# Minibinder design review: a flavin reductase like domain

A cysteine, set in a strand, stood out in a site otherwise rich in aliphatic residues, histidines and glycines. The site belonged to a flavin reductase like domain-containing protein, the target for a helical minibinder of 71 residues.

Target sequence: MGCLVTGVCVVTAVADGEDVAMTVNSVTSVSLDPPLVLVCVARTARFHRAVTESTTWGLSILDGDAVEVSTRFSRPGRPRGGEFEALAHHRGAVTGVALVDGSCAYLECRTEVVHPGGDHSIVVGRVLSATHSAASERPLVYHRGAYRWLR

Starting binder sequence: SDLSKEKIEEFLKFALKVQPKAAKKAIEEYKEKGGISRKEAVKIMKKYDMSGWIEVFSIITGIPYEELLKN

Every structure and outcome here was predicted by a model, and none was tested in an experiment. Each variant was made from, and compared with, the best design so far, called the baseline. The first baseline was the starting binder, which could not be placed on the target with confidence.

## 1. L69A

When L69A was modeled, the complex with the target was essentially unaffected. The swap shortened a leucine in helix 5, near the binder's C-terminus. Neither form had a reliable position on the target, so there were no contacts to compare, and L69 stayed.

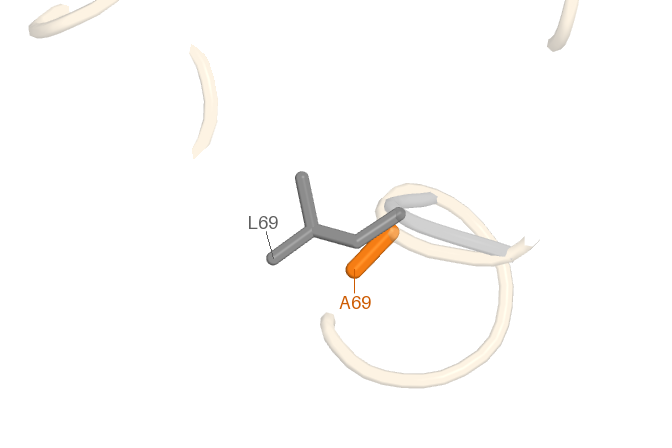
L69A, with the old binder laid onto the new pose, the old side chain gray and the new one orange; target residues, blue in close-ups, were too distant to draw. The close-ups each come from a single predicted structure, whose polar contacts are dashed; the text goes by what most predictions agree on, which may be fewer bonds.

## 2. Y65I

With Y65I, the binder was expected to bind about as strongly as before. Trading an aromatic ring for a branched aliphatic group in helix 5 left the binding mode unresolved, and the swap was not kept.

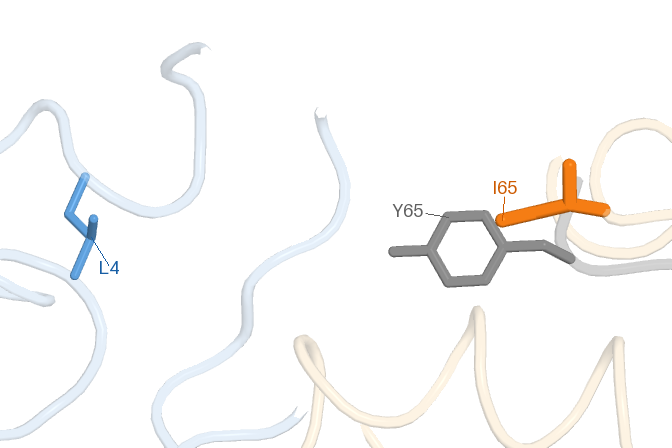
Y65I, shown with target L4.

## 3. W53F

Once W53F was in the sequence, predicted affinity was about the same. Helix 4 received a smaller ring without the indole NH, but the binder still lacked a dependable placement, so the comparison said little about what this position needed. W53 stayed.

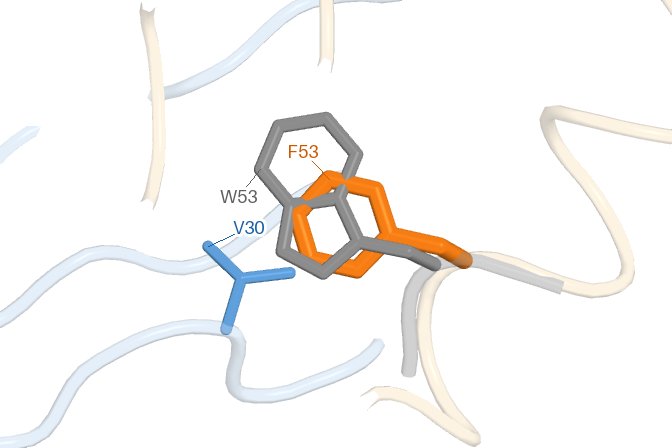
W53F, shown with target V30.

## 4. V18I

V18I was a probable improvement in modeled binding. The binder now took up a defined position, with I18 of helix 1 resting against target V30, V113 and V124. Isoleucine is one carbon larger than valine, and that extra reach plausibly helped it fill the space among these three nonpolar strand residues. V18I entered the baseline.

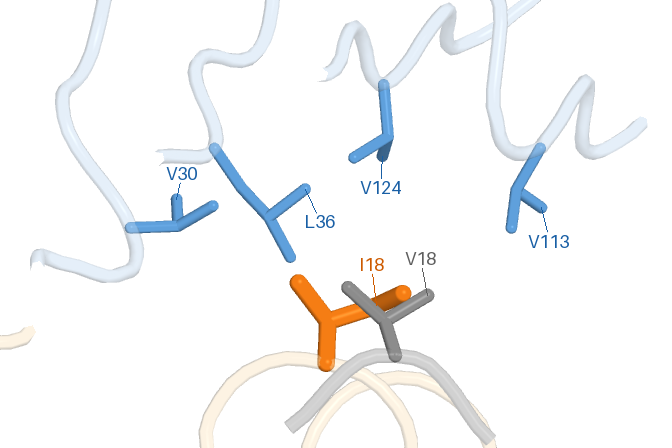
V18I, shown with target V30, L36, V113 and V124.

## 5. F14R/I59A

The F14R/I59A form was predicted to grip the target far less tightly. In the baseline, F14 of helix 1 lay against target H115 and I122, while I59 of helix 4 met target C40, G117, H120 and I122. The variant had no trustworthy placement.

One swap put a charge where a ring had packed, and the other removed most of a nonpolar side chain. Either could have caused the loss, and both were discarded.

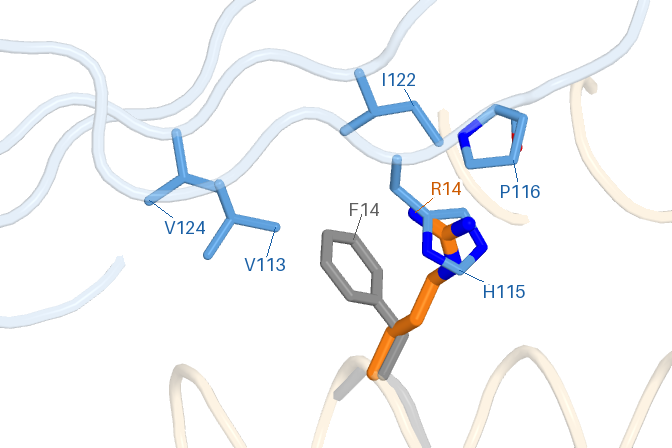
F14R, with the variant laid onto the earlier design's pose, beside target V113, H115, P116, I122 and V124.

## 6. Q19Y

Relative to the baseline, Q19Y weakened the predicted association. Q19, in the loop after helix 1, had leaned on target V30, and with tyrosine the binding mode became uncertain. A rigid ring may have fitted poorly where the slimmer, flexible glutamine could adapt. Q19 was retained.

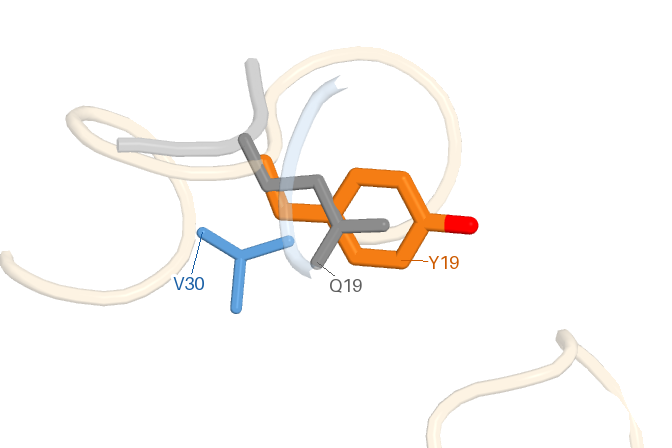
Q19Y, shown with target V30.

## 7. I59L

When I59L was modeled, the complex was greatly stabilized. Leucine at this helix 4 position kept the contacts with target C40, G117 and H120 and gave up the one with I122, so the contacts alone did not explain the gain.

Leucine branches farther from the backbone than isoleucine and generally suits helices better. Its shape may also have fitted more closely over target G117, which has no side chain to get in the way. I59L joined V18I in the baseline.

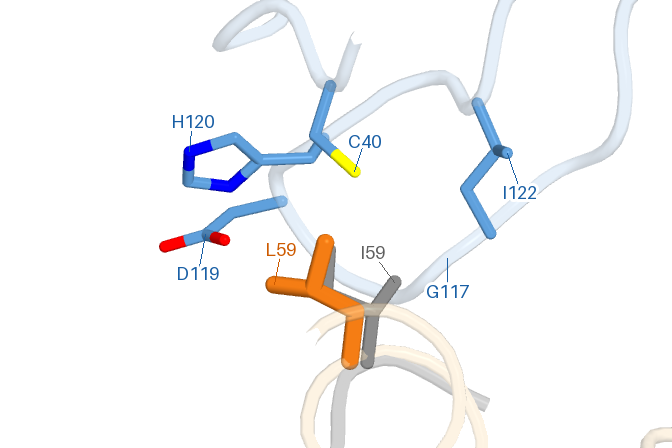
I59L, shown with target C40, G117, D119, H120 and I122.

## 8. V56M

With V56M, the binder was expected to bind much less strongly. V56 in helix 4 had nestled against target L38 and I122, whereas the methionine variant could not be placed reliably. The longer side chain was still nonpolar but may have needed more room than lay between the helix and the target's strands. The swap was dropped.

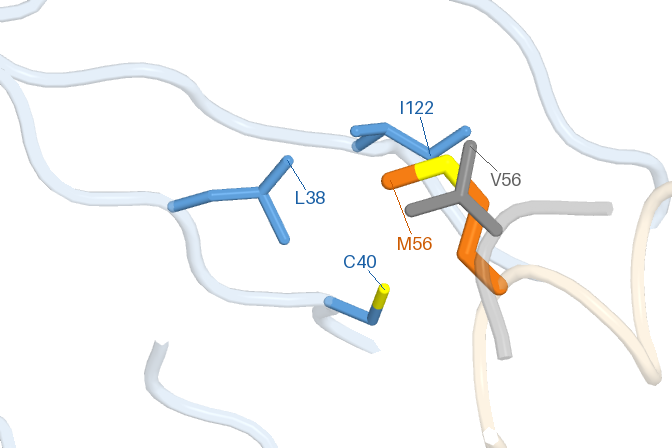
V56M, shown with target L38, C40 and I122.

## 9. K17I

Once K17I was in the sequence, predicted affinity was much lower. K17 in helix 1 had only grazed target V113, yet replacing it left the binder without a clear binding mode. So slight a contact did not account for so large a loss. Lysine's charge or its compatibility with a helix may have mattered, and K17 stayed.

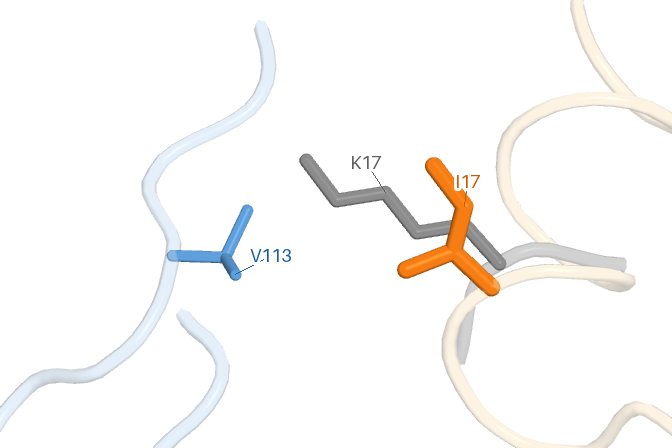
K17I, with the variant laid onto the earlier design's pose, beside target V113.

## 10. F14I

F14I was a probable impairment of modeled binding, and a large one. The ring on helix 1 had covered target H115 and I122, and with isoleucine no convincing placement emerged. This suggested that hydrophobicity was not enough, and that a broad, flat face was needed against the histidine and its aliphatic neighbor. F14 was retained.

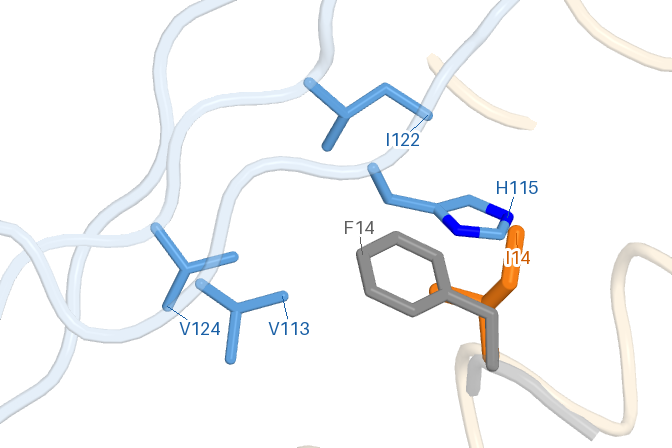
F14I, shown with target V113, H115, I122 and V124.

## 11. K17V

The K17V form was predicted to hold the target far more loosely. Lysine's glancing contact with target V113 again offered little explanation for the loss of a defined binding mode. Valine and isoleucine are both uncharged and beta-branched, so the two swaps could not distinguish a need for charge from a disturbance of helix 1. The baseline stood.

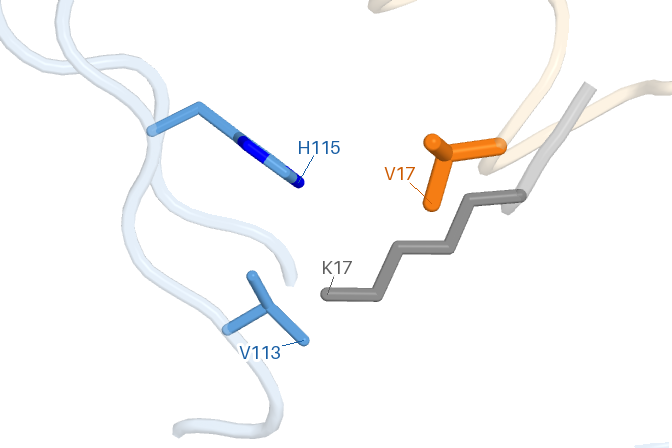
K17V, shown with target V113 and H115.

## 12. E10R/D49T

Relative to the baseline, E10R/D49T sharply weakened the computed association. E10 in helix 1 had rested against target H115 and formed a hydrogen bond with it, while the binder's loop residue D49 had no lasting target contact. The variant's position was unresolved.

Arginine reversed the charge and could not accept a hydrogen bond as glutamate could, a plausible cause of the loss. However, D49T might have altered the binder's loop, and neither swap was tried alone. Both were dropped.

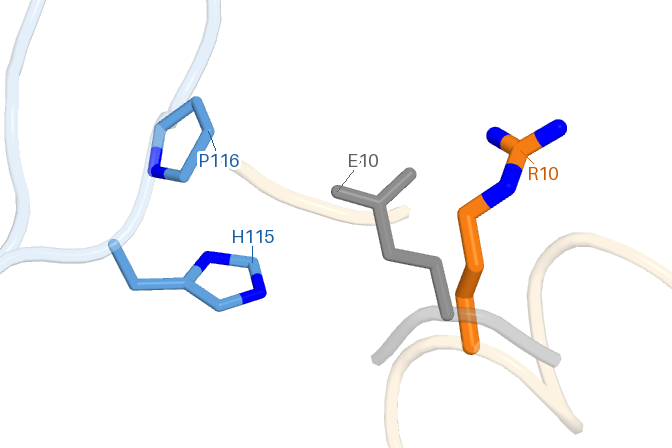
E10R, shown with target H115 and P116.

## 13. A26V/V56P

When A26V/V56P was modeled, the complex was stabilized. Binder position 26, in helix 2, made no consistent contact with the target before or after. In helix 4, P56 preserved valine's packing against target L38 and I122 and added C40.

Proline often disrupts helices but can be tolerated near their starts, and its compact ring may have suited this close approach. V26 could also have helped within the binder's fold, so the credit belonged to the pair. Both swaps entered the baseline.

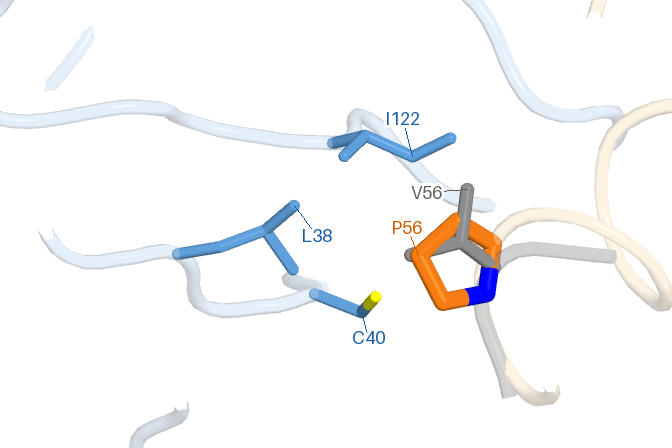
V56P, shown with target L38, C40 and I122.

## 14. K31E

With K31E, the binder was expected to bind about as strongly as the baseline. Neither lysine nor glutamate at this helix 2 position engaged the target in any sustained way, which probably explained why reversing the charge mattered so little. K31 stayed.

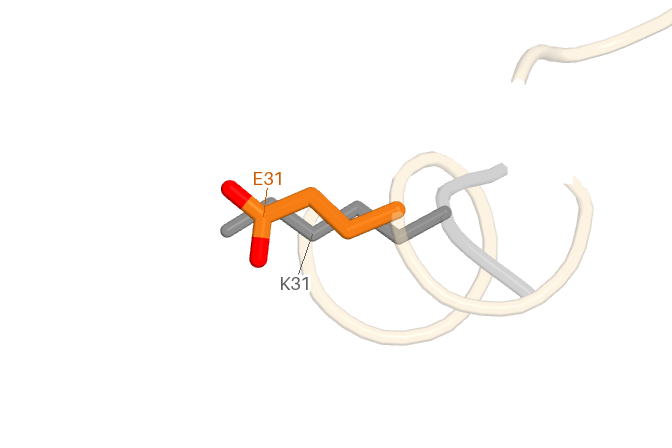
K31E, with no target residue near enough to draw.

## 15. E55Y

Once E55Y was in the sequence, predicted affinity was essentially unchanged. E55 in helix 4 had lain against target C40. Tyrosine kept that contact, reached target S26 and formed a hydrogen bond with target H120. The additions brought no evident benefit, perhaps because they were offset by the cost of removing water from polar groups. The swap was not carried forward.

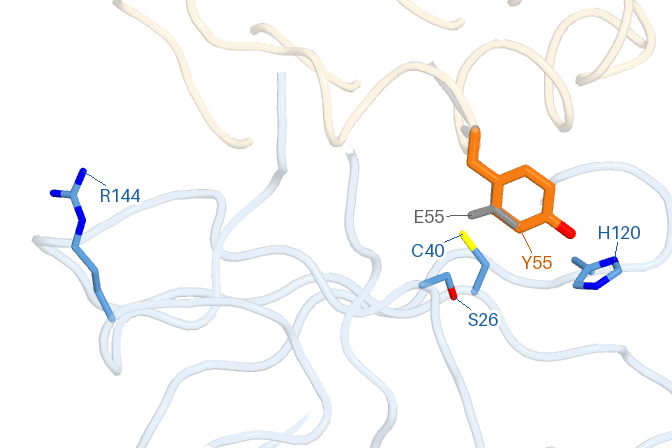
E55Y, shown with target S26, C40, H120 and R144.

## 16. E55F/P56I

The E55F/P56I form was predicted to grip the target much less tightly. Both helix 4 residues had touched target C40, with P56 also meeting target L38 and I122, and the variant had no dependable placement.

Tyrosine had been tolerated at binder position 55 and methionine had fared badly at 56, which made crowding by I56 a reasonable suspicion. Phenylalanine lacks tyrosine's hydrogen-bonding hydroxyl, though, so E55F could not be cleared. Neither swap was kept.

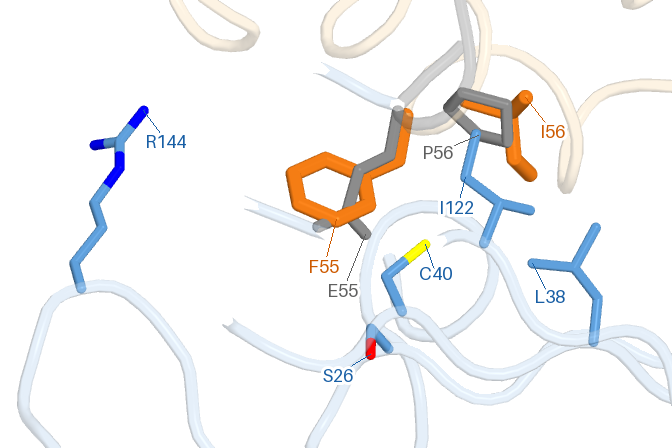
E55F/P56I, shown with target S26, L38, C40, I122 and R144.

## 17. F14H

F14H was a probable severe impairment of modeled binding. In this baseline, F14 of helix 1 spanned target H115, I122 and V124, and with histidine the binding mode was no longer clear. Histidine is flat and aromatic but smaller and more polar than phenylalanine. Together with F14I, this suggested that the position needed both a ring's shape and a nonpolar surface. F14 stayed.

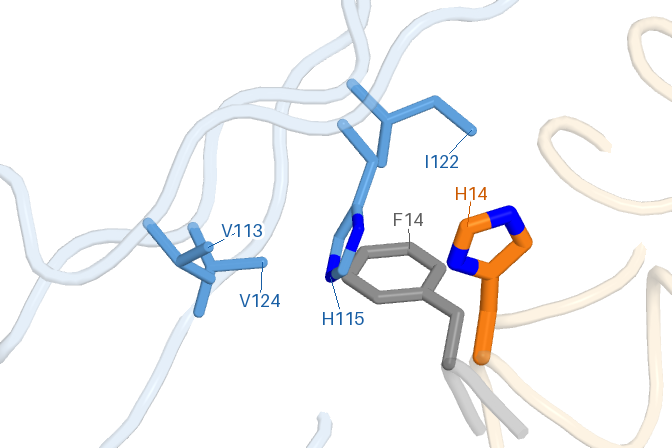
F14H, shown with target V113, H115, I122 and V124.

## The resulting design

The best design carried V18I/A26V/V56P/I59L. It was predicted to bind far better than the starting binder, through a confidently modeled interface formed mainly by helices 1 and 4.

Final binder sequence: SDLSKEKIEEFLKFALKIQPKAAKKVIEEYKEKGGISRKEAVKIMKKYDMSGWIEPFSLITGIPYEELLKN

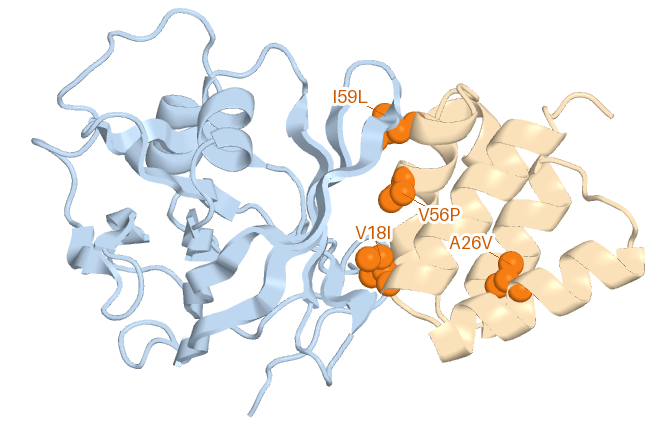
The whole final complex, with the target pale blue, the binder pale orange and the side chains that differ from the start as orange spheres.

## What this target wants from a binder

The predictions favored closely fitted nonpolar side chains against the target's strands. On binder helix 1, that meant isoleucine at 18 against target V30, V113 and V124, and phenylalanine at 14 across target H115, I122 and V124. They also favored keeping the nearby polar residues: K17, Q19 beside target V30 and, less certainly, E10 beside target H115.

On binder helix 4, they favored leucine over isoleucine at 59, facing target C40, G117 and H120. Position 56 appeared to need a compact residue against target L38 and I122, with proline doing best in the company of A26V. Binder W53, against target V30 and L38, and binder I60, against target H115 and I122, completed the nonpolar face, though neither was varied once the binder had a defined position. Position 55 accepted glutamate or tyrosine, despite their different contacts.

The predictions argued against isoleucine or histidine at binder position 14, beta-branched nonpolar residues at 17, tyrosine at 19 and methionine at 56. F14R/I59A, E10R/D49T and E55F/P56I were disfavored as pairs. Overall, modeled binding appeared to depend more on side-chain shape than on added bulk or hydrophobicity.